Biochemist: A helical methionine, with arginines nearby, marks the site this antibody Fv faces on bacterial ferrous iron transport protein A.

The target is: MKQNDAQKKTITLEDLQPGDEAIISGYSEEIADELRLLEMGLIIGSAVRMIRRAPLGDPLQIRIRGFDLSLRRNVARGILATPTPLK

The starting design is: VH: EVKLEESGGGLVQPGGSMKLSCVASGIIFSKYFASWVRQSPEKGLEWVAEIQPDMFAYATHYAASVKGRFTISRDDSKSSVYLQMNNLRPEDTGIYYCTTTSVKKGVSEYWGQGTSLTVSS VL: DIVLTQSPASLAVSLGQRATISCRASESLSGPLFNYLNWFQQRPGQPPKLLIYAASKLASGVPARFSGSGSGTDFSLNIHPMEEDDTAMYFCQQLYNYPRTFGGGTKLEIK

Predicted structure:
Amino acid sequence: MKQNDAQKKTITLEDLQPGDEAIISGYSEEIADELRLLEMGLIIGSAVRMIRRAPLGDPLQIRIRGFDLSLRRNVARGILATPTPLK
Amino acid sequence: EVKLEESGGGLVQPGGSMKLSCVASGIIFSKYFASWVRQSPEKGLEWVAEIQPDMFAYATHYAASVKGRFTISRDDSKSSVYLQMNNLRPEDTGIYYCTTTSVKKGVSEYWGQGTSLTVSS
Amino acid sequence: DIVLTQSPASLAVSLGQRATISCRASESLSGPLFNYLNWFQQRPGQPPKLLIYAASKLASGVPARFSGSGSGTDFSLNIHPMEEDDTAMYFCQQLYNYPRTFGGGTKLEIK
Repeated sequence: MKQNDAQKKTITLEDLQPGDEAIISGYSEEIADELRLLEMGLIIGSAVRMIRRAPLGDPLQIRIRGFDLSLRRNVARGILATPTPLK
Repeated sequence: EVKLEESGGGLVQPGGSMKLSCVASGIIFSKYFASWVRQSPEKGLEWVAEIQPDMFAYATHYAASVKGRFTISRDDSKSSVYLQMNNLRPEDTGIYYCTTTSVKKGVSEYWGQGTSLTVSS
Repeated sequence: DIVLTQSPASLAVSLGQRATISCRASESLSGPLFNYLNWFQQRPGQPPKLLIYAASKLASGVPARFSGSGSGTDFSLNIHPMEEDDTAMYFCQQLYNYPRTFGGGTKLEIK
């Protein structure tokens, strides 16, 4: 019998839909060395909320620490997260 | 080795316009945040504007005192950042520094020597 | 805007002694595992130079006699032992939110 553990499943920031929330849990090798992730608050344990995508699907706009941050899709794809349950 | 060189300052009348330039060498500029910070005896250090690299979609941010009057831009092919300043006021007077920040191999922040702007009748 | 209040505005310290400079923020600068506060040194006629990032971490090439501490709204820069070359202005900066803001500065000199 298959257990549903989607709440603990690792996703990327690119997988989020508007209104979704998640906690950053890791990085892909491709972006682990990218500059300024720490200064922008894109660190493990940080909460983010997906706000919207641009009409062409890139960039994504997320909220972190009370400000909005635009990410290219390839960057969002490299930031791993655990979804936060809605209720 | 890393060098930031500002240019374009000078004397201008209130209401005038000026464009500052900054050229970076010794780094892969396209990966870096670029900012302008100004300094005056009256106000000390004041962050003015920032332009983010392509990974953050070249997003820009401005101090409230300059929003709507100043425009930051970059040309990564020329390793350059610019500040277009319109409707200048006497309180914009100061030394304008170009800055970049890197976190590779420890945190380093690079500053130019500054270019002077005087807004006076 | 997040306001940073430095104290004292001016400080004179004897050679070899400890200098302590305070920075207080109008709201918390702390996130998970990171404090969004930098310290800068500016010697006369020079641009500012980064000393401390993340409230407590030394920037590249900065001597160990500089140290930073604090979290939340209260932060300190310490210099021990004080040396002649430490005569400068010192500024804190927050990077927690936009706009970025600086403290008003502290003038440090040899007594």

Numbering is sequential along each chain. How do they meet?

Structural biologist: That methionine is target M40, and VH F33 and VH F56 lie against it. CDR-H2 also reaches target R72, while VL tyrosines meet target R65 and F67. All structures and binding changes here are computed predictions, not measurements. Each mutant is built on the reference, the best design so far, and compared with it.

Biochemist: What is the predicted impact of VH A57Y on binding strength?

Structural biologist: It decreases, so the starting design remains the reference. The alanine in CDR-H2 rests against target P59; with tyrosine, no reliable binding arrangement emerges. The likely inference is that this loop leaves too little room for a large ring.

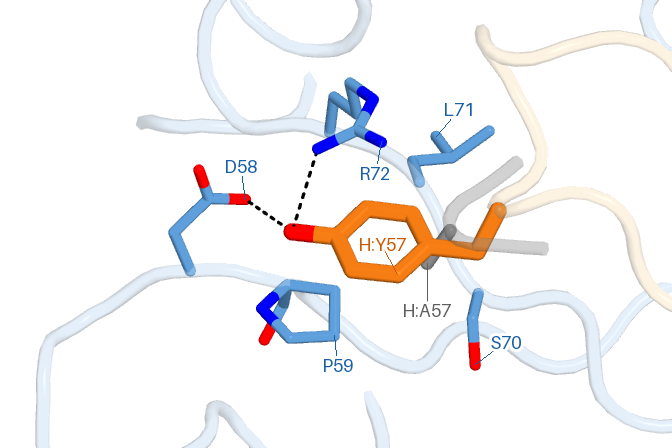
VH A57Y near target P59, S70 and R72, with the old side chain gray, the new one orange and target residues blue. Here and below, any dashes link polar atoms that lie close in one sampled model; the discussion ignores those that don't recur across predictions.

Biochemist: Does VH V103D reduce the predicted hold on the target?

Structural biologist: No, the modelled hold becomes firmer, and this becomes the reference. The CDR-H3 valine packs against target L35, whereas aspartate only grazes L35 and R36. A negative charge may suit the neighborhood of that arginine, but no salt bridge appears, so the contacts leave the gain unexplained.

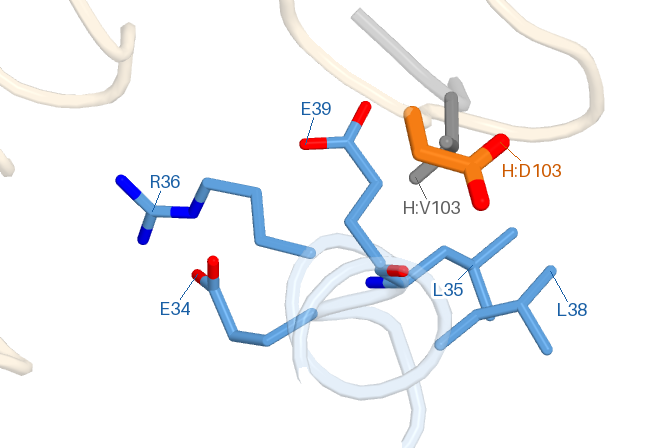
VH V103D beside target L35 and R36.

Biochemist: Is VH A57K + VL L95V a stronger predicted binder than the reference?

Structural biologist: No, it is predicted to be far weaker and is dropped. VH A57 sat against target P59, and VL L95 in CDR-L3 brushed target R65; now the complex cannot be placed reliably. Crowding at VH 57 would fit the tyrosine result, but neither substitution is isolated here.

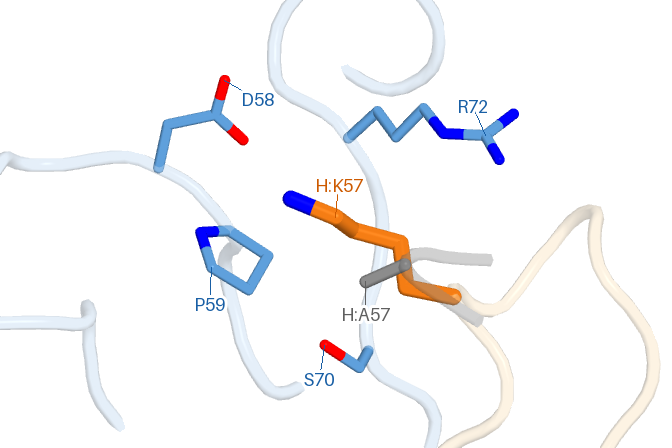
VH A57K near target D58, P59 and R72.

Biochemist: What does VL F34Y do to predicted binding?

Structural biologist: Computed binding strength increases, and the substitution is carried forward. Either ring at this CDR-L1 position packs against target L38. The added hydroxyl could suit a partly exposed edge, but it makes no evident hydrogen bond, so the reason is uncertain.

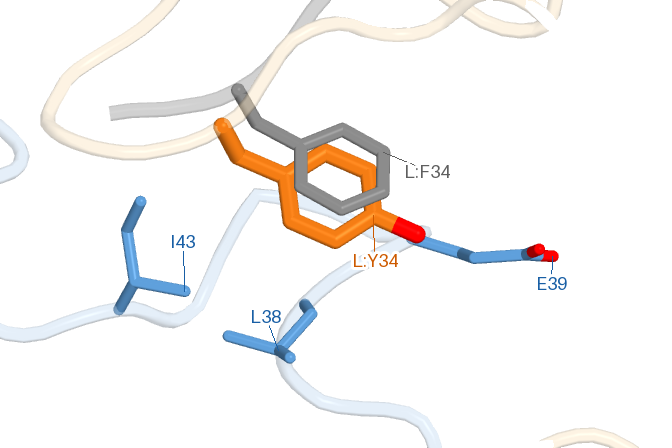
VL F34Y beside target L38, E39 and I43.

Biochemist: Does VH M55Q loosen the modelled hold?

Structural biologist: Yes, the predicted hold is reduced, so methionine stays. Both versions of this CDR-H2 residue hydrogen bond backbone to backbone with target R72 and lie against target V75. With the contacts unchanged, I can only infer that a polar amide suits that nonpolar surface less well than a flexible thioether.

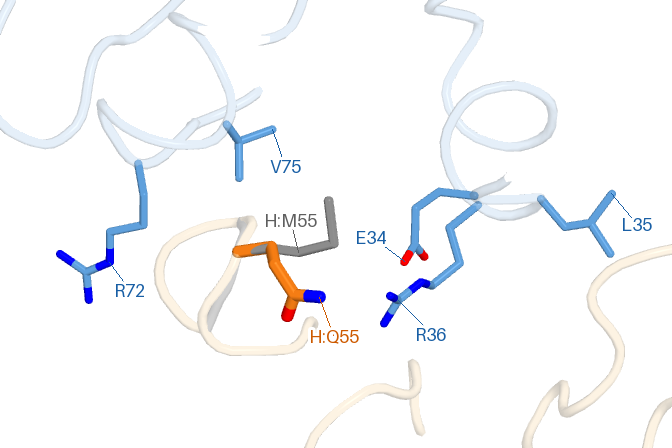
VH M55Q near target R72 and V75.

Biochemist: Is VL Y96M + VL R100D expected to bind more strongly than the reference?

Structural biologist: No, far more weakly in the prediction, and both are discarded. In CDR-L3, VL Y96 packs against target R65 and hydrogen bonds to it through its own backbone, while VL R100 just reaches target M40. The mutant has no dependable pose. Either losing the ring or reversing the charge could be responsible.

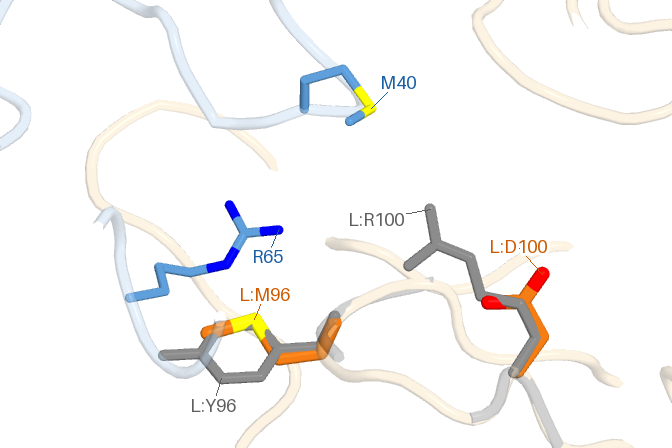
VL Y96M + VL R100D laid onto the earlier design's pose, with target M40 and R65.

Biochemist: How does VH M55V affect computed binding strength?

Structural biologist: It decreases, and the reference stands. Valine, like glutamine, keeps the backbone bond to target R72 and the contact with target V75. Being nonpolar is evidently not enough. Taken together, these results suggest that the position favors a side chain both long and hydrophobic.

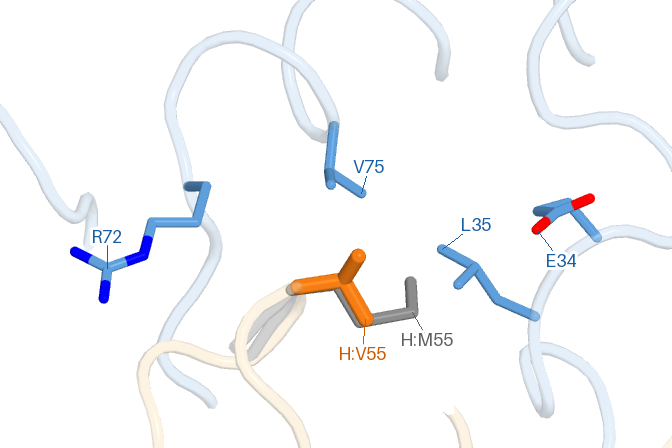
VH M55V near target L35, R72 and V75.

Biochemist: Does VH D54E weaken the predicted grip?

Structural biologist: Yes, the modelled grip is reduced, so aspartate stays. In CDR-H2 it forms a salt bridge and a backbone hydrogen bond with target R72. Glutamate keeps the bridge and packs against the arginine, but the hydrogen bond goes. A new one from VH T101 to target R36 apparently fails to compensate. Geometry seems to matter as well as charge.

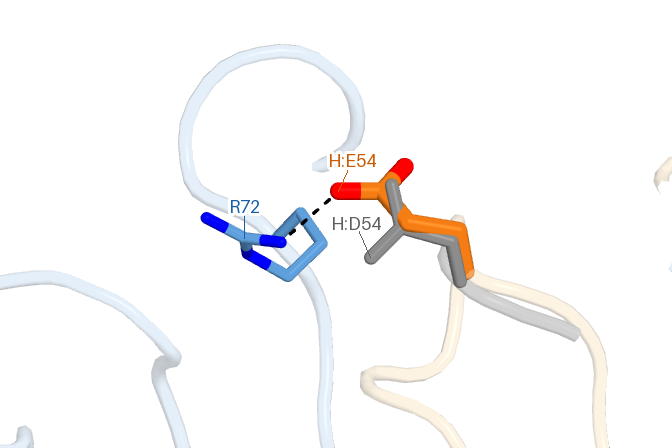
VH D54E with target R72.

Biochemist: Is VL L95K a stronger binder than the reference in the predictions?

Structural biologist: Yes, it is predicted to be stronger and becomes the new reference. Leucine only skims target R36, E39 and R65. Lysine forms a salt bridge with E39, and VH F33 now packs against that glutamate too. The gain plausibly comes from giving the acid a charged partner, which neither leucine nor the earlier valine could offer.

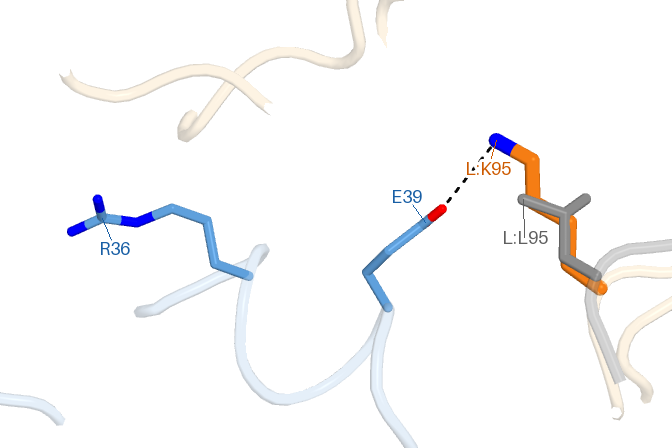
VL L95K with target R36 and E39.

Biochemist: What is the expected effect of VH D54P?

Structural biologist: Predicted binding strength falls sharply, and the mutant is set aside. The salt bridge and hydrogen bond with target R72 give way to a faint touch. VH F33 also loses target E39, and VH M55 loses target L37. Proline has no charge or backbone NH and constrains the loop, which may explain why it costs more than glutamate.

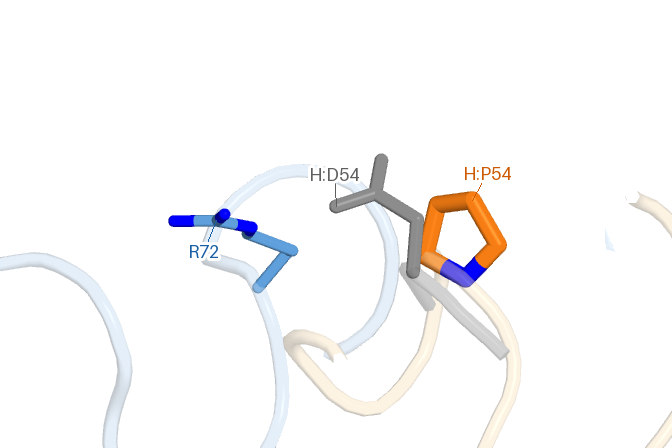
VH D54P with target R72.

Biochemist: Does VH T101P + VL Y98F reduce the computed hold?

Structural biologist: Yes, the predicted hold is greatly reduced, so neither is kept. VH 101 in CDR-H3 moves from grazing target E39 to packing against target L35, while VL 98 in CDR-L3 still covers target M40 and F67. VH K31, Q52 and F56 gain contacts with target R36, M40 and L42, respectively, but VH F33 comes away from R36 and M40. That rearrangement may be the cost, though I cannot assign it to either substitution.

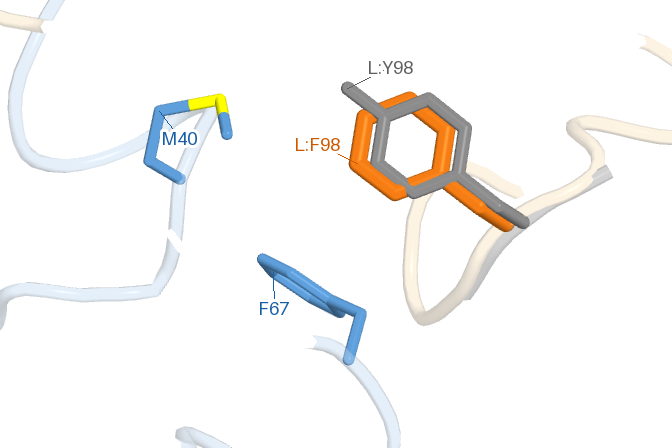
VL Y98F with target M40 and F67.

Biochemist: Is VL Y36L + VL Y98F predicted to be stronger than the reference?

Structural biologist: No, its modelled binding is far weaker, and it is dropped. VL Y36 in CDR-L1 hydrogen bonds to the backbone of target L38 and to target R65, against which it also packs. Leucine hardly reaches either. VL F98 keeps target M40 but loses F67, and VL N97 leaves target G66, although VH F56 gains target L42. The missing hydrogen bonds are a plausible cause, but VL Y98F appears in both this mutant and the previous one and may contribute.

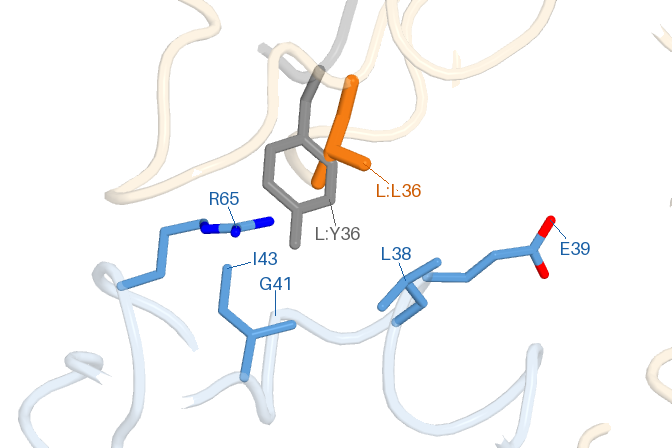
VL Y36L near target L38, E39 and R65.

Biochemist: What impact does VH Y32F have on predicted binding strength?

Structural biologist: It is essentially unaffected, and the reference keeps tyrosine. Neither ring at this CDR-H1 position makes a lasting contact with the target, so the hydroxyl appears to have no interface role to lose.

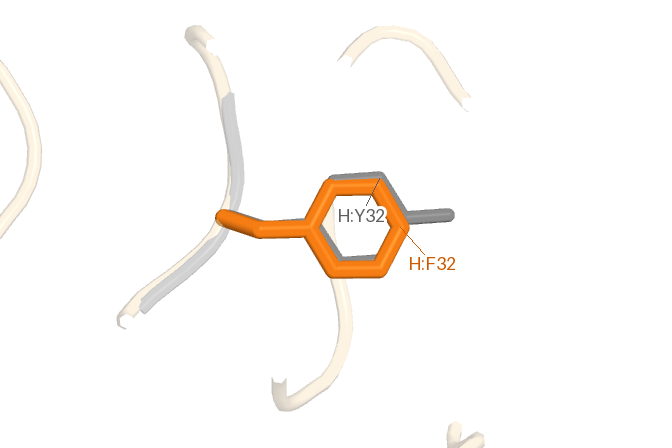
VH Y32F, with no target residue close enough to be drawn.

Biochemist: Does VH A34V lessen the expected hold?

Structural biologist: No, the predicted hold is about the same, and alanine stays. This CDR-H1 residue has no consistent target contact before or after. It follows VH F33 directly, but the extra bulk seems to be tolerated.

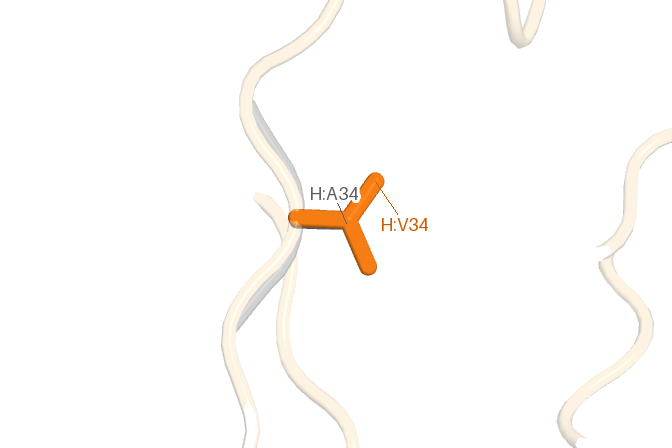
VH A34V, with no target residue near enough to be drawn.

Biochemist: Is VH Q52L + VH E109S a stronger modelled binder than the reference?

Structural biologist: Yes, stronger by prediction, and both enter the reference. In CDR-H2, glutamine only brushes target M40 and L69, whereas leucine packs against M40, a good nonpolar match. VH 109 in CDR-H3 makes no persistent contact in either form. Yet VH K104, in the same loop, now packs against target E34 and bonds backbone to backbone with target L35. Either substitution, or both, could underlie the gain.

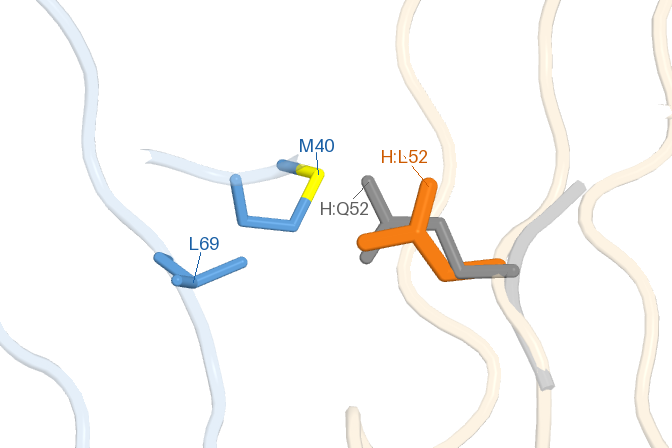
VH Q52L with target M40 and L69.

Biochemist: How does VL Y98N change computed binding strength?

Structural biologist: It decreases, so tyrosine is retained. The ring lies against target M40 and F67, while asparagine scarcely reaches F67. VH H61 gains a hydrogen bond to the backbone of target D68, apparently too little to replace that hydrophobic packing. A ring alone may not suffice, since the phenylalanine mutants also fared badly, though each carried another substitution.

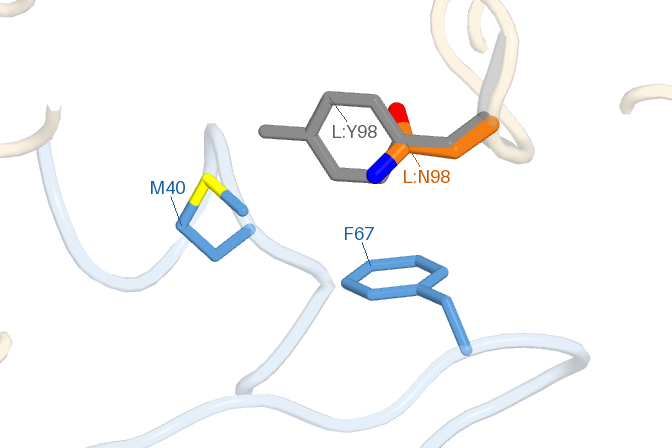
VL Y98N with target M40 and F67.

Biochemist: Does VH K104D reduce the predicted hold?

Structural biologist: No, the modelled hold is roughly unchanged, and lysine stays. Lysine hydrogen bonds to the backbone of target E30 and packs against target E34. Aspartate gives up those contacts and puts a like charge near E34, but keeps the backbone bond with target L35. That bond may matter more than the side chain; otherwise, the contacts do not explain the tolerance.

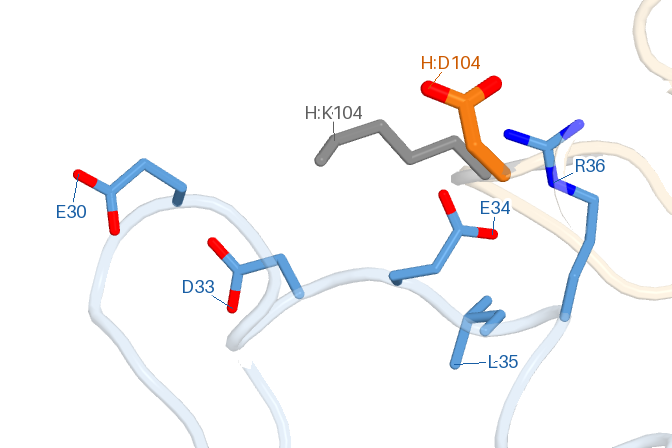
VH K104D near target E30, E34 and L35.

Biochemist: Which design is best overall?

Structural biologist: The one carrying VH Q52L + VH V103D + VH E109S + VL F34Y + VL L95K. It is predicted to bind far better than the start, with a confidently modelled interface.

Its sequence is: VH: EVKLEESGGGLVQPGGSMKLSCVASGIIFSKYFASWVRQSPEKGLEWVAEILPDMFAYATHYAASVKGRFTISRDDSKSSVYLQMNNLRPEDTGIYYCTTTSDKKGVSSYWGQGTSLTVSS VL: DIVLTQSPASLAVSLGQRATISCRASESLSGPLYNYLNWFQQRPGQPPKLLIYAASKLASGVPARFSGSGSGTDFSLNIHPMEEDDTAMYFCQQKYNYPRTFGGGTKLEIK

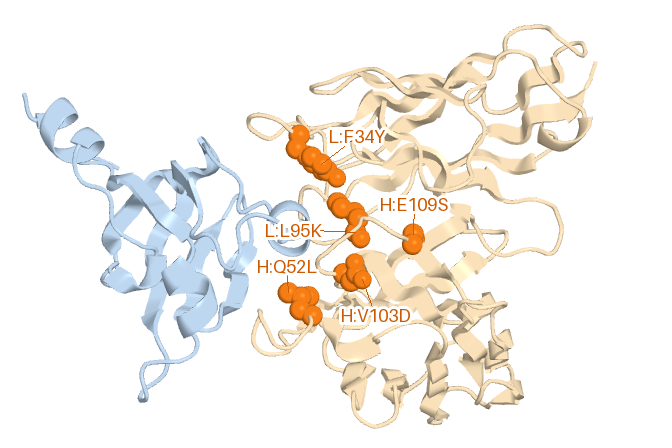
The whole final complex, with the target pale blue, the binder pale orange and side chains that differ from the start as orange spheres.

Biochemist: What does this target want from a binder?

Structural biologist: The predictions favor a hydrophobic cover over target M40, supplied by VH F33, VH F56, VL Y98 and VH L52, though that leucine is never assessed alone. Around it they favor matched charges: a short acid at VH 54 for target R72, and lysine at VL 95 for target E39. VH 55 does best with methionine against target V75, and VH 57 with small alanine beside target P59.

Tyrosine at VL 34 is favored against target L38, and aspartate at VH 103, both for unclear reasons. VL Y36 and VL Y96 look worth keeping for target R65, although that evidence comes from paired substitutions. VH 32, 34 and 104 tolerate the replacements tried. The predictions argue against bulk at VH 57, a longer acid or proline at VH 54, a polar or short branched residue at VH 55, and a small polar one at VL 98.